User: The target is a DUF982 domain-containing protein from Hyphomicrobiales.

Target sequence: MVQRLDIRSARYDRMGECVLMNGRQITLAVTRDALEALYDRAFEPEEAVLKAVEEVRRLTRLAEIVPADDGRVLITREWLLNHGRYLPAGAQGR

Starting minibinder: SRTFTFRFADGRSIRARVVRASMDEETGIARVELEFPDPPSRSIEVEFEREPPPAVRELLERYFRRR

Predicted structure:
């Protein structure tokens, strides 16, 4: 699974207000407000990109449970709020 | 290549090694290849637009000045 996402590059997409993380086969899109919900802090665009890259292992694990649509996995704040059991505060073992 | 601390205006910092950086003269896009201290992950290339925010601009200026 990690090989499928094998993230090689990242950039900020101002149109979508998200970090685009490109893997070999799949693109992971994580919205800025999703990152803000995950880490309970505000991010400017460049901070969001750097944070996402720093946390790529965790974001990749999360992406494994999100269905891909046309080669893209999209993680939004709305998705996280509707699936909060996958991201409990401070949680391993949930 | 060299380890840098990326410090943002709110005092938050992120540590990474800059493996390499370059600027596309035609588009002004900077590409910075980063490696974080806790491997085994491979480096990831981050793309910054032409007029990056002050924290990123400071990093690029320090990187190119010191090369």
């Amino acid at each position: 699974m990690v090989q499928r996402l094998d993230i090689r590059s990242a950039r900020y997409d101002r149109m979508g207000e998200c970090v685009l993380m490109n893997g070999r086969q799949i693109t992971l899109a994580v919205t800025r407000d999703a990152l803000e919900a995950l880490y309970d802090r505000a991010f400017e665009p460049e901070e969001a990109v750097l944070k996402a890259v720093e946390e790529v292992r965790r974001l990749t694990r999360l992406a494994e449970i999100v269905p891909a649509d046309d080669g893209r996995v999209l993680i939004t704040r709305e998705w996280l709020l509707n699936h909060g059991r996958y991201l409990p505060a401070g949680a391993q073992g949930r | 290549s060299r380890t840098f601390t990326f410090r943002f205006a709110d005092g938050r910092s992120i540590r990474a090694r800059v493996v390499r950086a370059s600027m596309d003269e035609e588009t002004g896009i900077a590409r910075v290849e980063l490696e974080f201290p806790d491997p085994p992950s491979r480096s990831i290339e981050v793309e910054f637009e032409r007029e990056p925010p002050p924290a990123v601009r400071e990093l690029l200026e320090r990187y190119f000045r010191r090369r």

Advisor: Every structure and outcome here is computed, not measured, with effects drawn from comparing predicted interfaces.

User: What does I14R+S41D do to the starting binder?

Advisor: Predicted binding is greatly reduced. Binder I14 originally rests against target L50, K51 and E54, while binder S41 only grazes target R57. The variant cannot be placed reliably, so its contacts are unknown. A charge may be unwelcome where isoleucine packed, but this trial cannot separate the mutations.

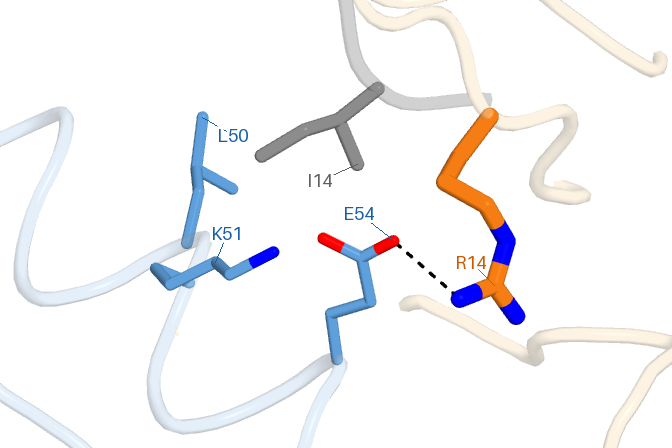
I14R near target L50, K51 and E54, with the old side chain gray, the new one orange and target residues blue. Throughout, dashed lines are the polar contacts of just the one model drawn; the description keeps to bonds found in a majority of the models.

User: What about E47K+E49D?

Advisor: Predicted binding is essentially unchanged. Binder position 47 keeps its backbone hydrogen bond to target A10 and its packing against R11 despite the charge reversal, as suits a pairing of main chains. Binder D49 preserves the salt bridge to target R14, but loses the packing there and lies near the similarly charged target E46.

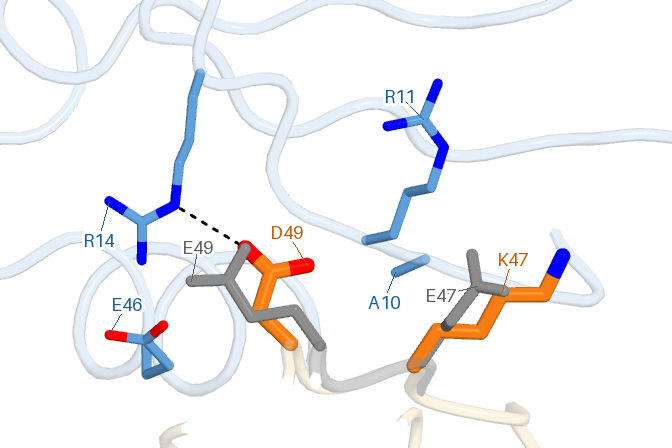
E47K+E49D with target A10, R11, R14 and E46.

User: And E47D+P53K?

Advisor: This is a poorer predicted binder. Binder D47 retains the contacts with target A10 and R11. Binder P53 lay against target E46, and lysine adds a backbone hydrogen bond there and a salt bridge to target E44. However, the binder shifts and its R12 stops packing against target R41. Removing a rigid loop proline may cost more than the new bonds repay.

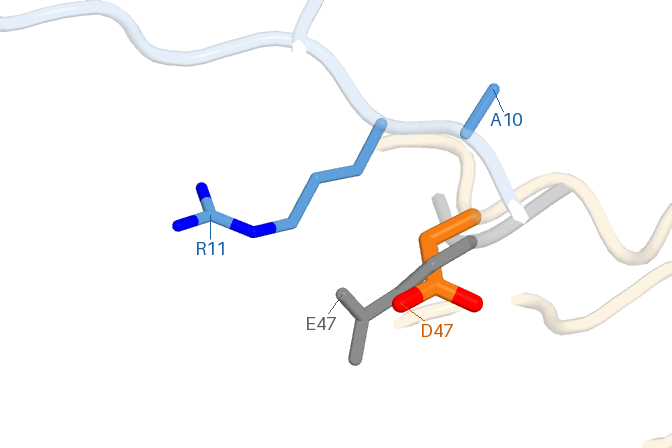
E47D with target A10 and R11.

User: How does R42H+F48K fare?

Advisor: It brings a large predicted loss. Binder R42 formed a salt bridge with target D6, and binder F48 covered target E46 and L50. No dependable arrangement emerges for the variant. Replacing an aromatic ring with a charge beside a leucine is a plausible cause, though not an isolated one.

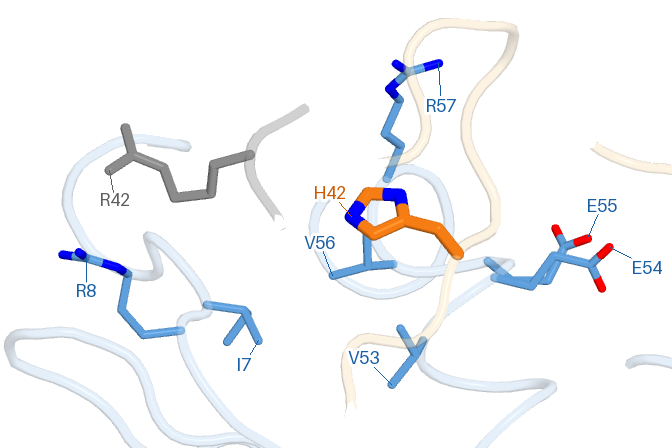
R42H, overlaid on the earlier design's pose, with target I7, R8 and V53 through R57.

User: What happens with P40N+R42K?

Advisor: The two designs are about level by the score. Binder P40 only brushed target R57, and asparagine finds no lasting partner. Binder K42 keeps the positive charge and the salt bridge to target D6, adding packing and a hydrogen bond at target I7. These additions yield no clear advantage.

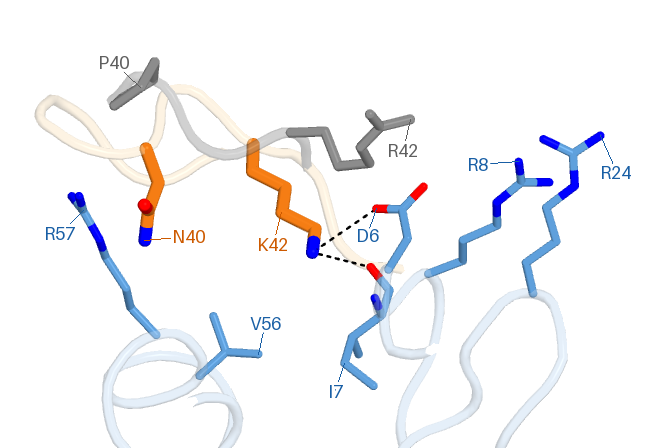
P40N+R42K with target D6, I7, R8, R24, V56 and R57.

User: What does P39D+S41D give?

Advisor: It is computed to be roughly neutral. Binder D39 forms a salt bridge with target R57, which proline scarcely reached, while binder D41 makes no stable contact. Since S41D is tolerated here, I14R becomes the likelier cause of the first trial's loss.

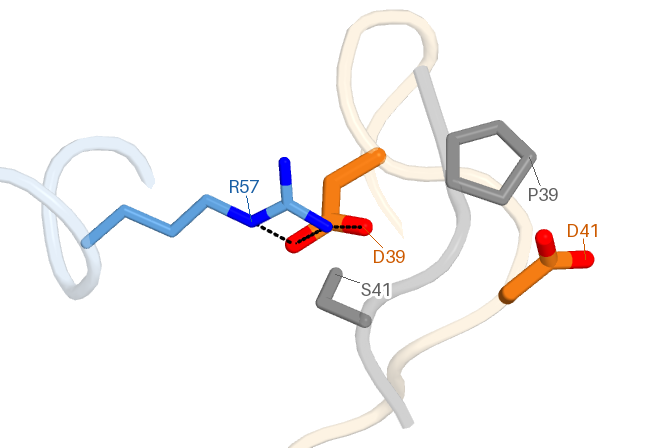
P39D+S41D with target R57.

User: And R12T+P39D?

Advisor: Predicted binding is again about unchanged. Binder R12 lay against target R41, positive beside positive, and threonine replaces that contact with a hydrogen bond. Binder D39 again pairs with target R57. Both look helpful, so the contacts do not explain the flat result.

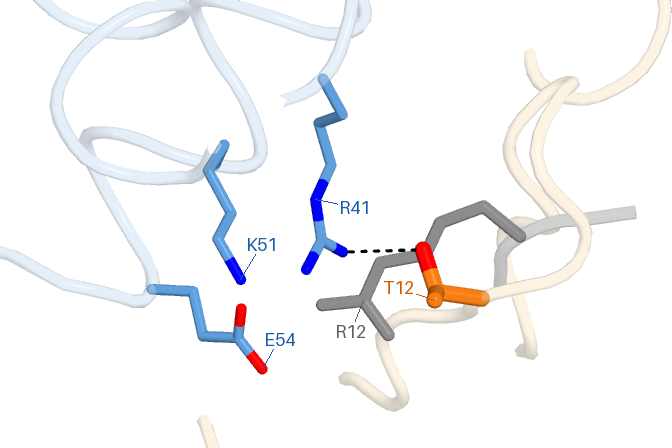
R12T with target R41, K51 and E54.

User: How about R12S+S43R?

Advisor: Predicted binding is improved, and this becomes the working design. Binder S12 sheds the repulsion with target R41 and just skims K51, while binder position 43 stays marginal, near target I7 and R8. Binder F4, F6 and F8 gain packing on target L50, E47 and K51 respectively, although binder R42 loses its bridge to target D6. Better seating of those rings may matter, since R12T also removed the repulsion without a gain.

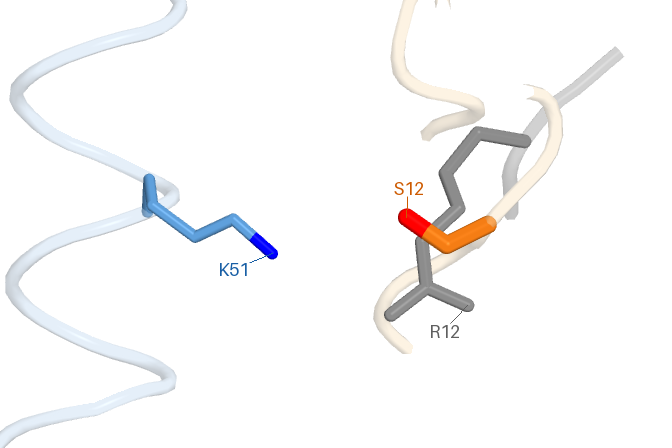
R12S with target K51, the old binder overlaid on the new pose.

User: What does I14T+E49A do to that design?

Advisor: It is far inferior by the score. Binder T14 still touches target E54 and adds a hydrogen bond to it, but binder A49 gives up the salt bridge to target R14. The newly gained aromatic contacts also vanish. Either the lost charge pair or the smaller, more polar residue at binder position 14 could be responsible.

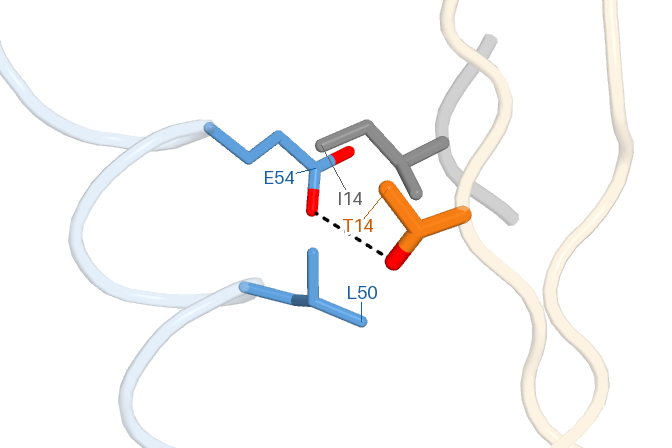
I14T with target L50 and E54.

User: What about R42L+E47V?

Advisor: There is no appreciable predicted change. Binder R42 now sits near the positive target R57, and leucine removes that pairing but hardly engages the surface. Binder V47 keeps the backbone bond to target A10 while losing the packing on R11. Neither original side chain appears essential.

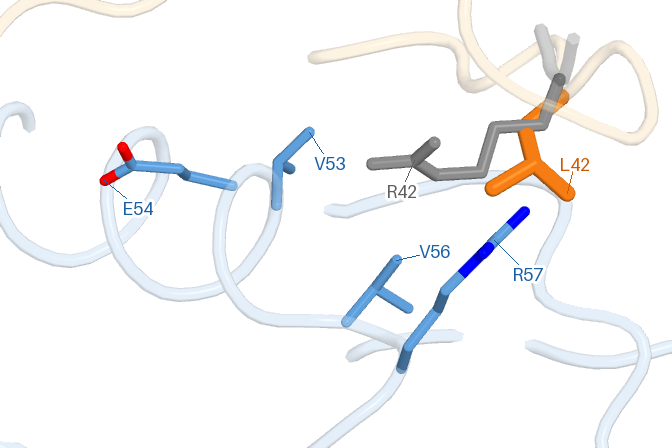
R42L with target V53, E54, V56 and R57.

User: And A9D+E51Q?

Advisor: The pair is computed to be unfavorable. Binder A9 lightly touched target R41 and E47, and aspartate retains only the faint R41 contact. Binder Q51 loses a glancing contact with target E46. Such small differences explain little, although an acid may be poorly suited near target E47.

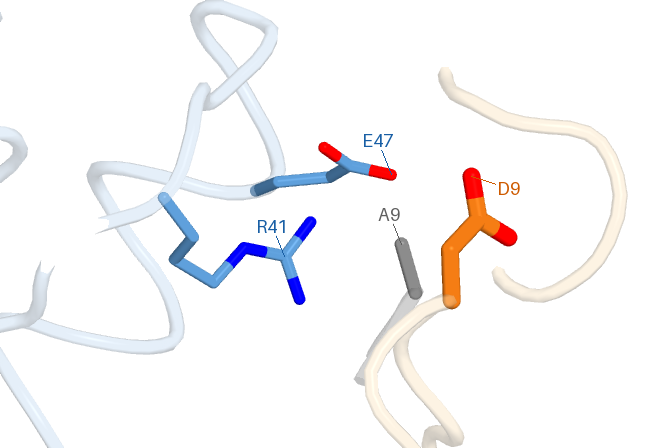
A9D with target R41 and E47.

User: How does F6H+P39E compare?

Advisor: It is a better predicted binder and is carried forward. Binder H6 packs against target E47 and L50 as phenylalanine did, and its polar ring also hydrogen bonds to that glutamate. Binder E39 trades a backbone hydrogen bond with target R57 for a salt bridge, and binder D10 gains a bridge to target K51. P39D bridged to R57 without benefit, which hints at a role for histidine, but neither mutation is tested alone.

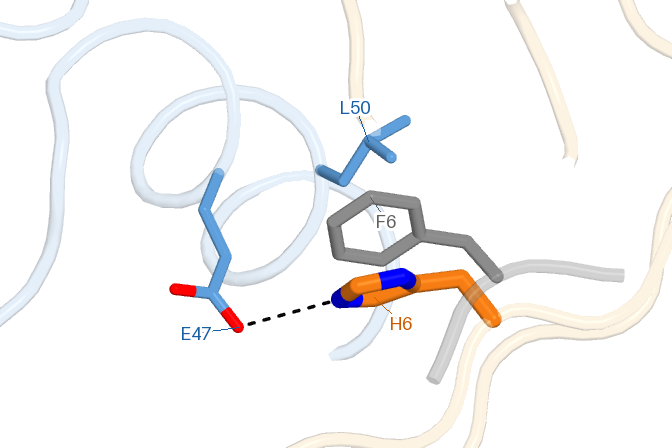
F6H with target E47 and L50.

User: What comes of I14K+F48Y?

Advisor: Predicted binding is sharply reduced. Binder I14 lay against target V53 and E54, and binder F48 against target E46 and L50, all on one helix. The variant's placement is too uncertain to give contacts. Both mutations add polarity to this packing surface, and all three replacements of I14 have now accompanied large losses.

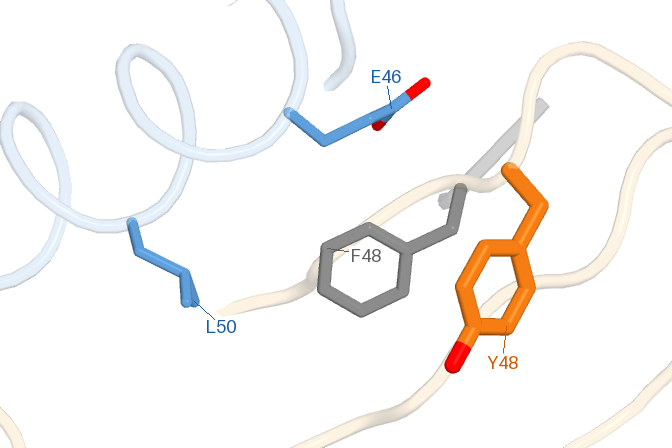
F48Y, overlaid on the earlier design's pose, with target E46 and L50.

User: And A9P+E47V?

Advisor: This gives a predicted gain and becomes the working design. Binder A9 touched only target R41, whereas proline nestles against target R41, F43 and E47, with a backbone hydrogen bond to R41. Binder F8 also reaches target F43, and binder D10 reaches target Y39. Binder V47 keeps the contacts with target A10 and R11. Since E47V was earlier part of a neutral pair, proline is the likelier contributor, perhaps by filling space and stiffening the loop.

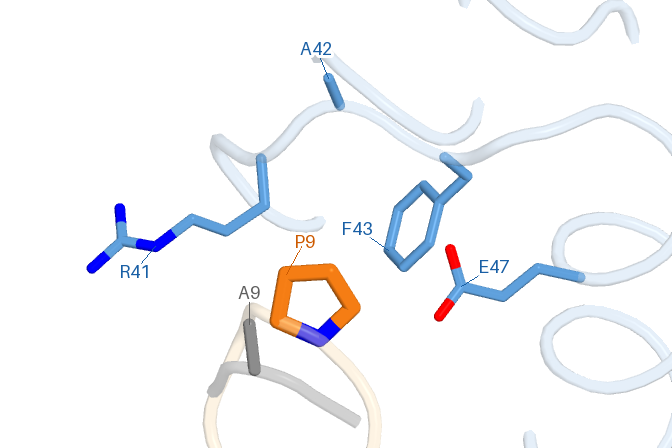
A9P with target R41, A42, F43 and E47.

User: What is the effect of F8W+I44L?

Advisor: It is inferior to the working design by the score. Binder W8 keeps phenylalanine's contacts and adds a hydrogen bond to target E54, but binder H6 and P9 lose theirs to target E47 and R41. Binder L44 lies against target I7 and R8 instead of S9 and V53. The larger ring may crowd its neighbors, or leucine may fit the strand less well than the beta-branched isoleucine.

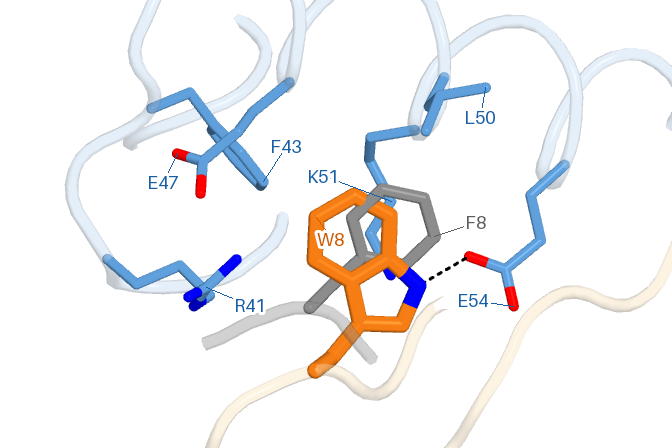
F8W with target R41, F43, E47, L50, K51 and E54.

User: How about F4Y+P9R?

Advisor: The predicted loss is large. Binder Y4 scarcely meets target L50, where phenylalanine packed. Binder R9 loses proline's contacts apart from a brush with target R41, and binder H6 parts from target E47. A flexible, positive residue beside target R41 may unsettle the loop, though tyrosine's hydroxyl could also contribute.

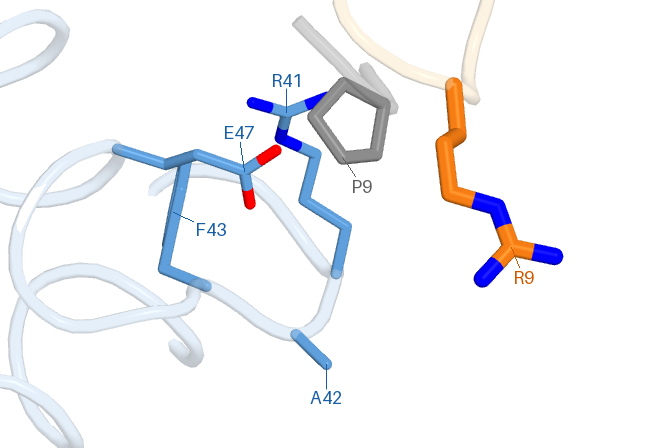
P9R with target R41, A42, F43 and E47.

User: What does F8Y+L34S do?

Advisor: It makes a much poorer predicted binder. Binder Y8 hydrogen bonds to the backbone of target K51 but leaves L50 and E54, and binder P9 loses its hold on target R41 and F43. Binder L34 only grazed target L50, and serine makes no steady contact. The hydroxyl may displace the ring, or serine may weaken the binder's own core.

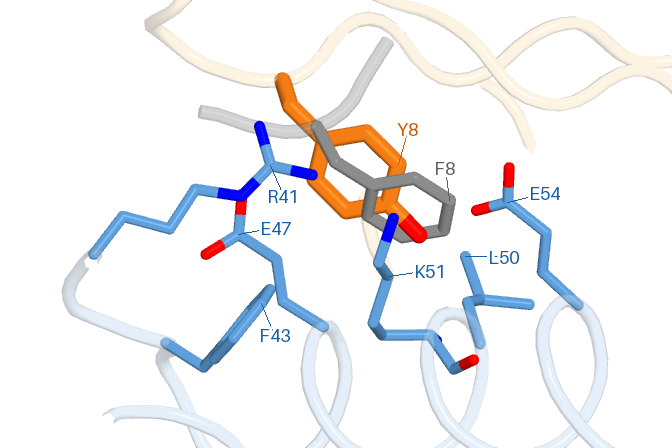
F8Y with target R41, F43, E47, L50, K51 and E54.

User: And E39W+F48Y?

Advisor: Predicted binding is reduced. Binder W39 leans on target R57 but cannot form glutamate's salt bridge, while binder Y48 keeps target E46 and loses L50. Either change could account for the drop.

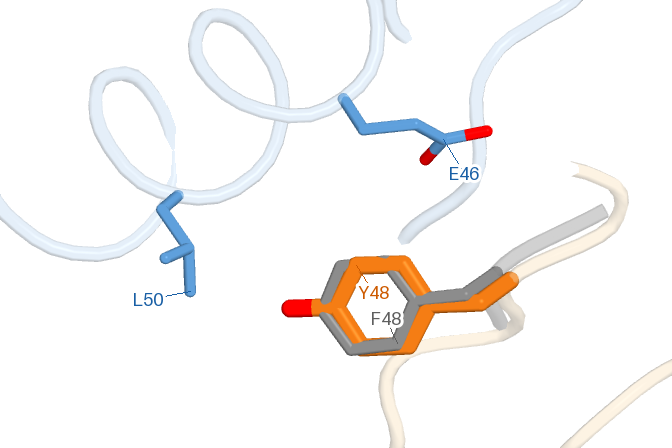
F48Y with target E46 and L50.

User: Which design is best overall?

Advisor: The working design, carrying F6H+A9P+R12S+P39E+S43R+E47V, is far superior to the start by the score, and its interface is predicted with confidence.

Final sequence: SRTFTHRFPDGSSIRARVVRASMDEETGIARVELEFPDEPSRRIEVVFEREPPPAVRELLERYFRRR

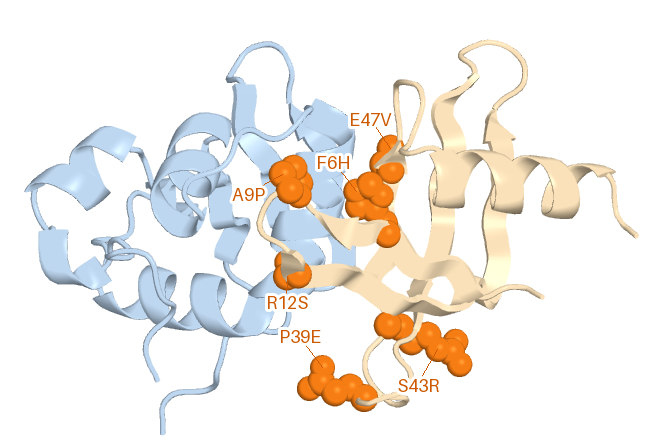
The whole final complex, with the target pale blue, the binder pale orange and side chains that differ from the start as orange spheres.

User: What does this target want from a binder?

Advisor: The predictions favor nonpolar packing along the target helix from E46 to E54, supplied by binder F4, F8, I14, F36, I44, F48 and P53. Beside it, binder positions 45 and 47 pair through the backbone with target R8 and A10, and binder position 47 accepts glutamate, lysine or valine.

Around that center, they favor a binder with histidine at 6 to bond with target E47, proline at 9 against target R41 and F43, a small serine at 12, and acids at 10 and 39 facing target K51 and R57. Mutations came in pairs, so these individual preferences remain inferences.

The predictions argue against polar or charged residues at binder position 14, charges at 9, lysine at 48 or 53, and larger or hydroxyl-bearing rings in place of F4, F8 or F48. An added hydrogen bond or salt bridge often brings no predicted gain, especially when existing packing is lost along the way.